Student: Which surface of the target does this binder cover? The target is a DUF2007 domain-containing protein from Sphingomonadales, and this may be just one domain of it.
Target sequence: MALVEVARFHSDIEADLARAWLAAEGVDSVLFDTGMSWVGAAIPVRLMVDEADEDEARRLLSRDRGEWA
The binder is a nanobody, and this is the first parent.
Starting binder sequence: QVQLQESGGGLVQAGGSLRLSCAASGSTSSINLYGWYRQAPGKEREQVAGIYRRNGTYYADSVKGRFTISRDNDTVYLQMNSLKPEDTAVYYCAAEDNSSYFFGGRKVYWGQGTQVTVSS

Predicted complex (target, then binder):
Amino acid sequence: MALVEVARFHSDIEADLARAWLAAEGVDSVLFDTGMSWVGAAIPVRLMVDEADEDEARRLLSRDRGEWA
Amino acid sequence: QVQLQESGGGLVQAGGSLRLSCAASGSTSSINLYGWYRQAPGKEREQVAGIYRRNGTYYADSVKGRFTISRDNDTVYLQMNSLKPEDTAVYYCAAEDNSSYFFGGRKVYWGQGTQVTVSS
């Protein structure tokens, strides 16, 4: 199954909170590039979901965006 | 603690193929995300492909259709076909328990890298 990006964050904390929010709502997700900021790369952490969950993930992230940021 | 060992790199002519392997050992039972990254001289390390759990895959646009990531237990592979000189880089395997949160001290494990050189 293809993984697709639904959000990206320059903060590991914000990324973890977004992933935790999706998990609480029953949507599995994975964070890419979590170790790159620690080696000095200015690359955002990407929140990825199965493409079948893309629409639901985007809806969940936009509905309660302020609660986890 | 997890150790990663890459192998399969080398020198190949443009248009050729290589298959990279990454063997994970140690406390691997919780590892659910593997990835291949590459770093060319003077450039930042970039993700090439990722595999989440058994079959959740991602590819960078620059390698789609040419590279295939796969996993067999604790060994991850990168089949690289139709290689181009711009694919020349050190290729790194990365692994993590992506279920970890920042509160839990999330850890990413890196291999030492394997050189891939594609000559024209």

Tutor: It covers a mostly greasy strand with polar edges. The target's V30, L31 and F32 run through the middle, with M1, L3, R46 and M48 alongside. A loop carries D28 at one end and D33 to G35 at the other, and a helix offers D16, R19 and A20. The binder meets the strands with L33 of CDR1 and Y52 and Y58 of CDR2, while CDR3 reaches the helix and loop. Residues are counted straight along each chain, not by an antibody scheme. Everything here, structures and outcomes alike, is a structural model's prediction: plausible, but not verified by experiment.

Student: Take the double mutant L33R plus F102D. Which direction does binding move?

Tutor: Downward, by prediction, so the parent stays. In the parent, L33 packs against the target's V30 and F32, and F102 in CDR3 sits against I13, D16 and L17. The model finds no reliable placement for either new side chain. Arginine puts charge against a greasy patch, and aspartate puts a negative charge near the target's D16, so either swap could plausibly hurt; the pair can't be separated.

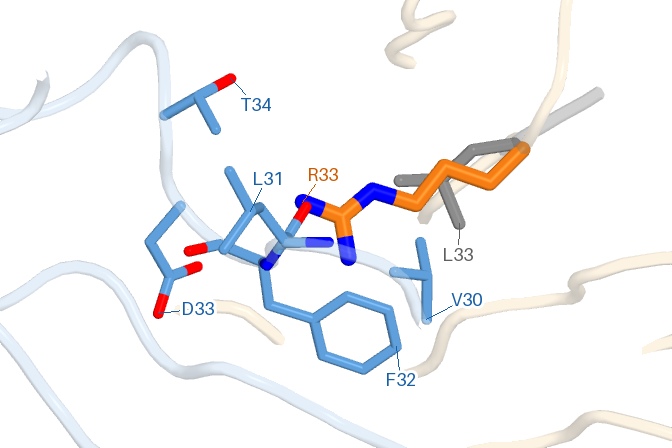
L33R laid onto the parent's pose, near the target's V30 and F32, with the old side chain gray, the new one orange and the target blue. Throughout, dashed lines are the polar contacts of just the one model drawn; the text follows the consensus of the predictions, so the two can differ.

Student: Y58 is in CDR2. How does Y58W alter the way the binder recognises the target?

Tutor: Recognition is predicted to improve, and Y58W joins the parent. Y58 packs on the target's F32, R46 and M48 and hydrogen-bonds to R46. W58 keeps all three packing contacts but gives up that hydrogen bond. A likely reason is that tryptophan's larger aromatic surface suits F32 and M48 well enough to repay the loss.

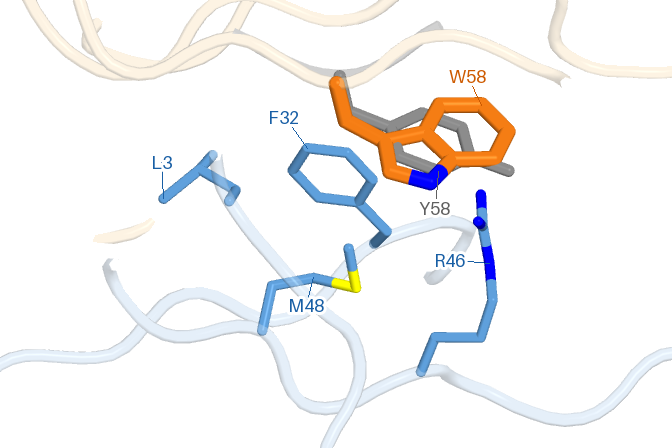
Y58W beside the target's F32, R46 and M48.

Student: What's the verdict on Y52H, also in CDR2?

Tutor: Unfavourable, with much weaker predicted binding; the parent is unchanged. Y52 hydrogen-bonds to the target's D28 and packs on V30, whereas H52 has no dependable position in the model. Histidine's ring is smaller and more polar, which probably makes it a poorer partner for V30.

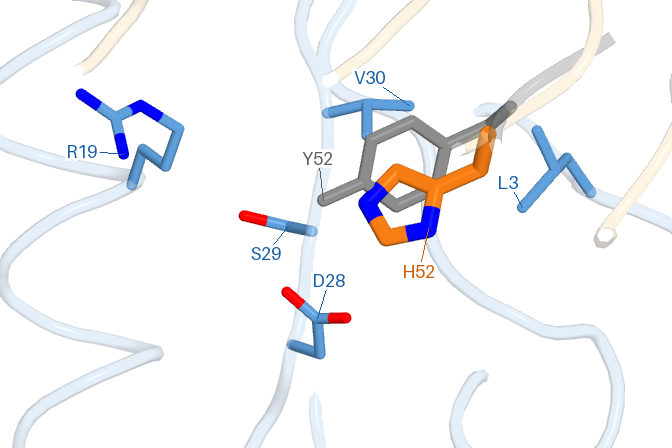
Y52H near the target's D28 and V30.

Student: What does L33V together with E96Q do to the strength of the complex?

Tutor: It strengthens it, the model predicts, and both swaps carry forward. V33 still packs on the target's F32 but loses V30. In CDR3, E96 hydrogen-bonds to T34; Q96 keeps that bond, packs on T34 and adds a side-chain hydrogen bond to the backbone of L31. Neutral glutamine may suit this polar edge better than charged glutamate, but the swaps came together, so neither earns the credit alone.

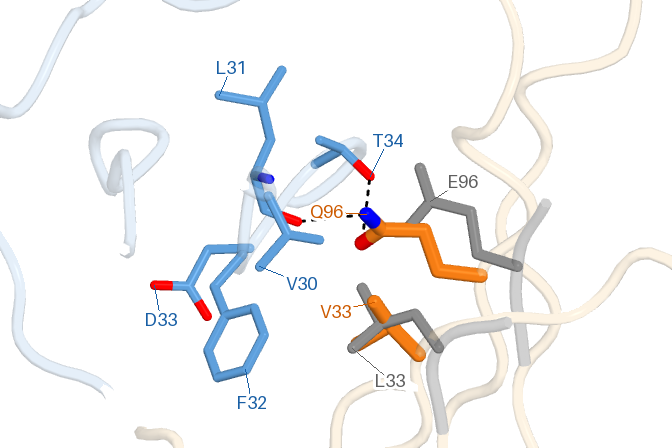
L33V and E96Q around the target's L31, F32 and T34.

Student: How is the thermodynamic favourability of binding affected by Y52H with V108A?

Tutor: It goes down, and by a lot, according to the prediction. The parent stands. H52 does keep the packing on the target's V30 this time, while at position 108, in CDR3, the contact moves from T34 to G35. Elsewhere, N55 loses its backbone pairing with M1, and Q96 trades its bond to L31's backbone for one to D33's. Y52H already did badly alone in an earlier parent, so it is a reasonable suspect, though this pair doesn't prove it.

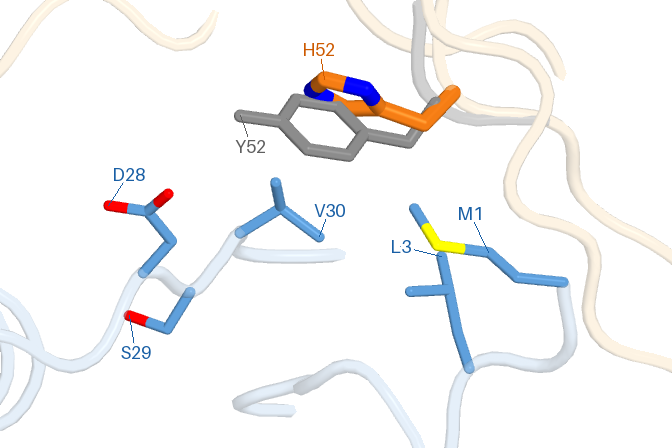
Y52H near the target's M1, D28 and V30.

Student: Briefly: Y52D plus F102Y, and binding?

Tutor: Impairs it severely, in the model's estimate, so the parent holds. Y52 packs on the target's V30, and F102 on D16 and L17; neither replacement is placed with any confidence. Aspartate at 52 would bring a negative charge towards the target's D28, a likely source of repulsion. What F102Y contributes can't be told from this mutant.

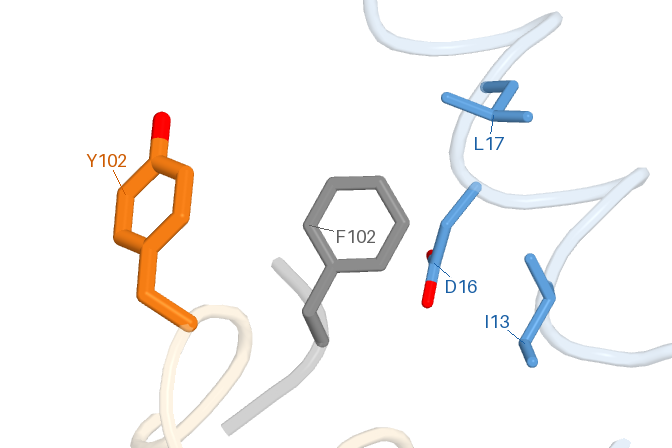
F102Y laid onto the parent's pose, near the target's I13, D16 and L17.

Student: Now two CDR3 positions, Q96E and N98L. Which direction does binding move?

Tutor: Sharply downward, as predicted, and the parent is kept. Q96 bonds to the target's T34 and to the backbone of L31; N98 has no steady contact in this parent. The model can't place E96 or L98 reliably. Glutamate at 96 was workable in the starting design, which hints that N98L may matter, perhaps because leucine swaps a polar side chain for a greasy one. The pair leaves that open.

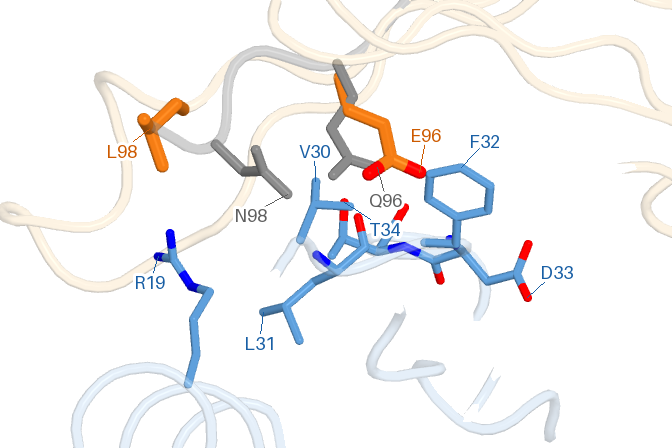
Q96E and N98L laid onto the parent's pose, near the target's R19, L31 and T34.

Student: How does G56L with F102L alter the way the binder recognises the target?

Tutor: Recognition improves, the prediction says, and both swaps enter the parent. G56, in CDR2, only grazes the target's M1 and L3; L56 packs on both, and on D50. L102 keeps F102's contact with D16 but drops L17. Leucine probably gives M1 and L3 the greasy partner that glycine, with no side chain, cannot. Still, the gain belongs to the pair.

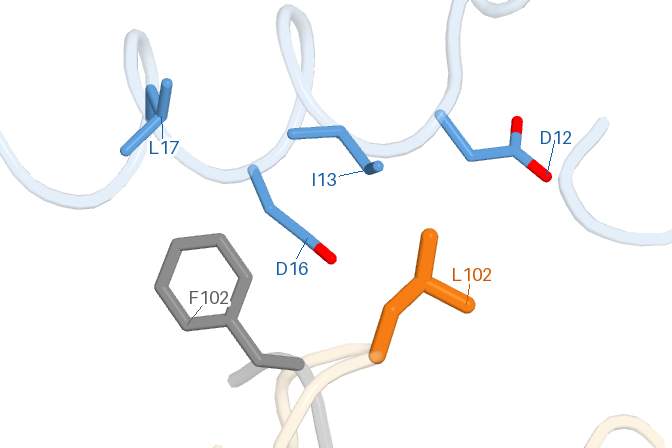
F102L beside the target's D16 and L17.

Student: What's the verdict on N55H plus L102S?

Tutor: Neutral. Predicted binding is about the same, so the parent isn't replaced. Position 55, in CDR2, makes only slight contact with the target's M1 either way. L102 packs on D16; S102 instead forms a hydrogen bond to D16 through its own backbone, and the neighbouring F103 now packs there too. Those new contacts may offset the lost leucine.

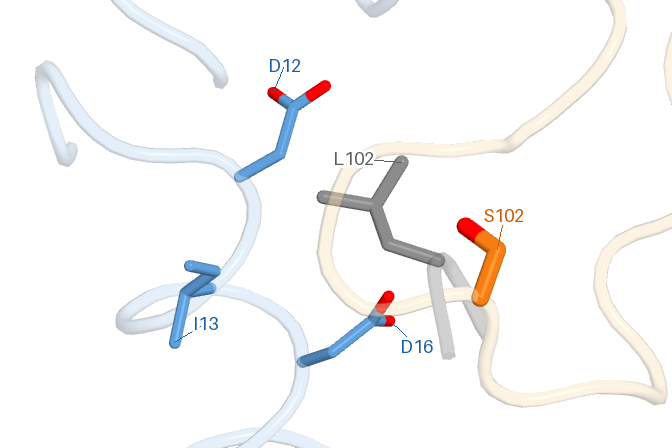
L102S near the target's D16.

Student: And V108A by itself: what does it do to the strength of the complex?

Tutor: It weakens it, by prediction, and the parent remains. V108 packs on the target's T34, while A108 makes only slight contact with T34 and G35. V33 also loses its packing on V30, and N98 its side-chain bond to the backbone of S29. Alanine's smaller side chain probably fills this spot less well.

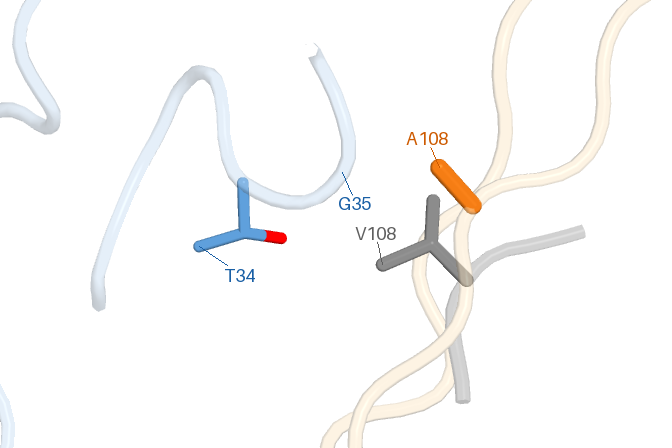
V108A near the target's T34 and G35.

Student: Y101 in CDR3 faces the helix. How is the thermodynamic favourability of binding affected by Y101V?

Tutor: It is essentially unaffected in the model, and the parent stays. Y101 packs on the target's R19 and A20. V101 turns to D12, I13 and D16 instead, with a backbone hydrogen bond to D16. One set of helix contacts seems to stand in for the other.

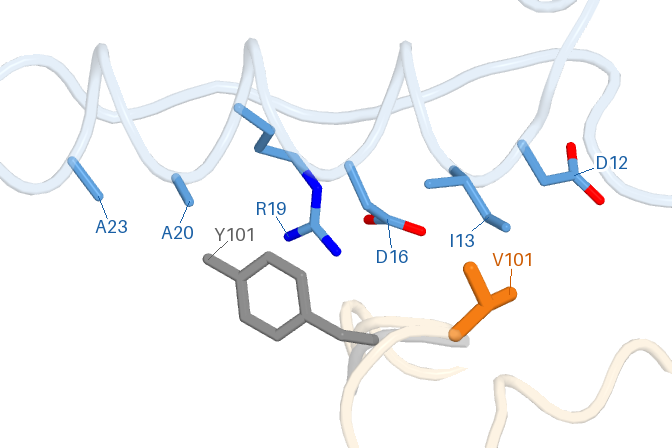
Y101V along the target helix, near D16, R19 and A20.

Student: Briefly: L102S with R106D, and binding?

Tutor: No real effect is predicted, and the parent is kept. S102 makes only slight contact with the target's D16. R106, in CDR3, forms a salt bridge with D16 but sits near the like-charged R19; D106 loses the bridge and has D16 as its like-charged neighbour. Losing the bridge might be expected to cost something, and the contacts don't clearly explain why it doesn't.

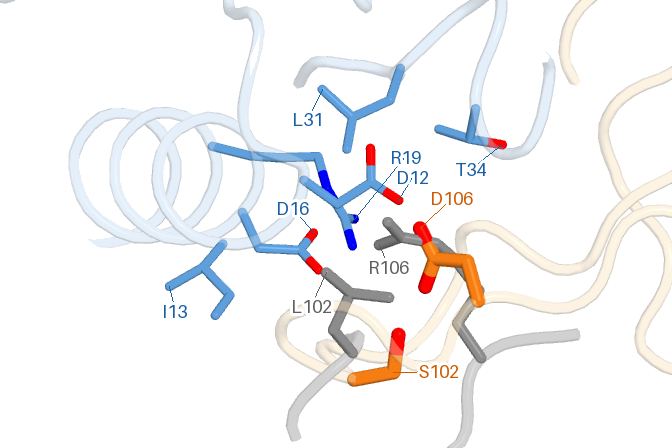
L102S and R106D near the target's D16 and R19.

Student: R53 in CDR2 has a salt bridge too. Which direction does binding move with R53N?

Tutor: Nowhere much; the prediction stays about flat, and the parent stands. R53 pairs with the target's D28, and N53 has no steady contact at all. So this charge pair apparently adds little, perhaps because water can satisfy both charges when they are apart.

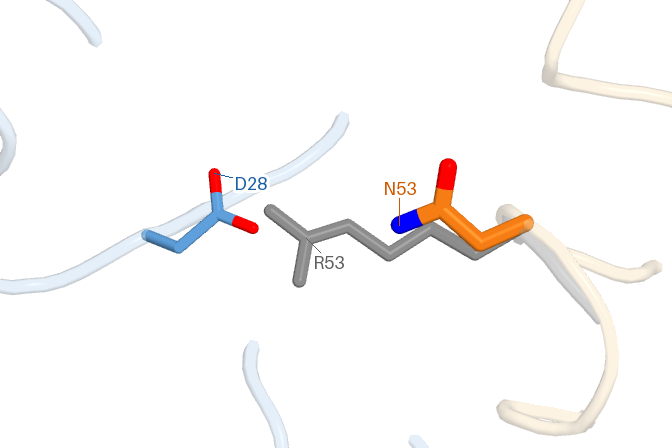
R53N near the target's D28.

Student: How does L56G, made with K107L, alter the way the binder recognises the target?

Tutor: Recognition worsens, the model predicts, so L56 remains in the parent. G56 gives up the packing on the target's M1, L3 and D50, keeping only slight contact with the first two. Position 107, in CDR3, has no steady contact before or after. That makes the lost leucine the likelier cause, though not a proven one.

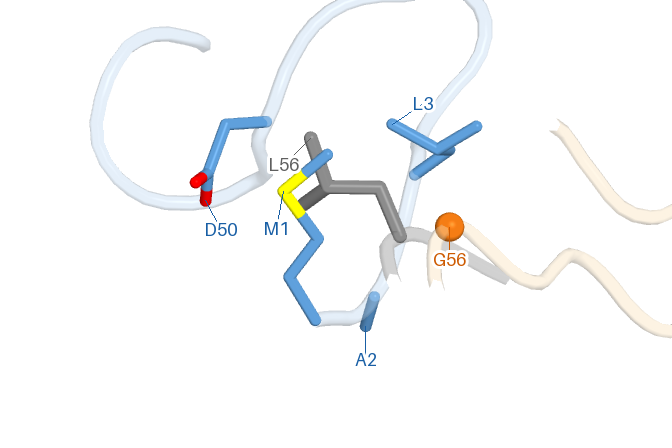
L56G near the target's M1, L3 and D50.

Student: Isoleucine is greasy, like V30. What's the verdict on Y52I?

Tutor: Unfavourable, with far weaker predicted binding; the parent keeps Y52. That tyrosine packs on the target's D28 and V30 and hydrogen-bonds to D28. I52 has no trustworthy placement. Isoleucine is greasy enough for V30, but its side chain can't hydrogen-bond to D28, which may be why greasiness alone falls short.

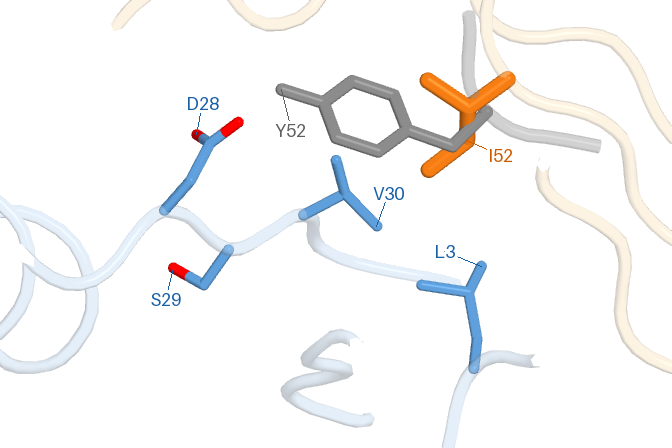
Y52I near the target's D28 and V30.

Student: What does W58Y with Y101V do to the strength of the complex?

Tutor: It weakens it, in prediction, and the parent is retained. Y58 regains the hydrogen bond to the target's R46 but loses W58's packing on L3, keeping F32, R46 and M48. V101 makes the same helix contacts as before. Since Y101V alone changed little in this same parent, the loss points to W58Y, in line with the earlier gain from Y58W.

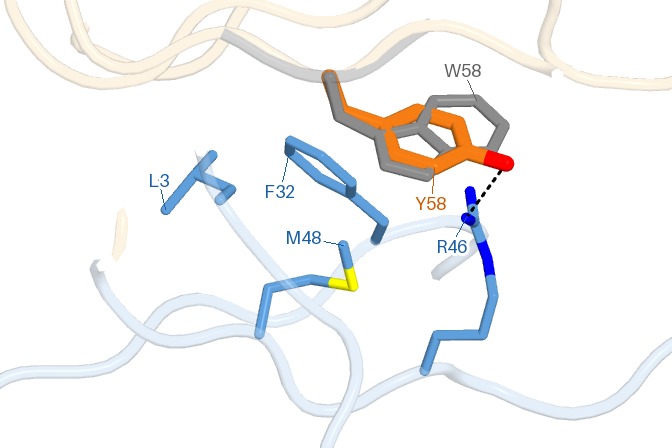
W58Y beside the target's L3, F32, R46 and M48.

Student: So which design comes out on top?

Tutor: The parent that carries L33V, G56L, Y58W, E96Q and F102L. It is predicted to bind far better than the starting design, though the model is only moderately confident in its interface.
Best binder sequence: QVQLQESGGGLVQAGGSLRLSCAASGSTSSINVYGWYRQAPGKEREQVAGIYRRNLTWYADSVKGRFTISRDNDTVYLQMNSLKPEDTAVYYCAAQDNSSYLFGGRKVYWGQGTQVTVSS

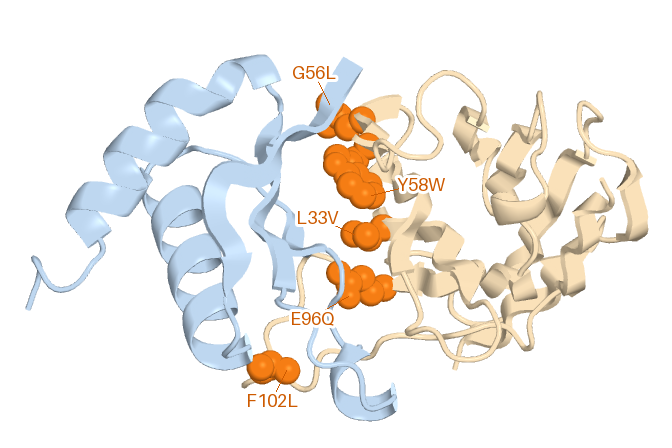
The whole complex, with the target pale blue, the binder pale orange and the side chains that differ from the start shown as orange spheres.

Student: What does this target want from a binder, then?

Tutor: The predictions favor aromatic and greasy side chains over the strands, with polar ones at the edges. Tyrosine at 52 is the clearest demand: histidine, aspartate and isoleucine all did far worse, and none combines a large aromatic ring with a hydroxyl. At 58, a broad aromatic is needed, tryptophan ahead of tyrosine. Leucine at 56 looks useful against M1 and L3, and valine at 33 suits V30 and F32, though both were only tested alongside other swaps. Valine at 108 beats alanine.

Near T34 and L31, neutral glutamine at 96 seems preferable to glutamate, and asparagine at 98 is worth keeping; neither was isolated. Facing the helix, 101 accepts tyrosine or valine, and 102 appears to accept leucine or serine. The salt bridges from R53 and R106 look dispensable, the second with more doubt. What to avoid is replacing Y52, shrinking the side chains that fill 56, 58 and 108, and, more tentatively, putting charge against V30 and F32 or negative charge beside D16 and D28.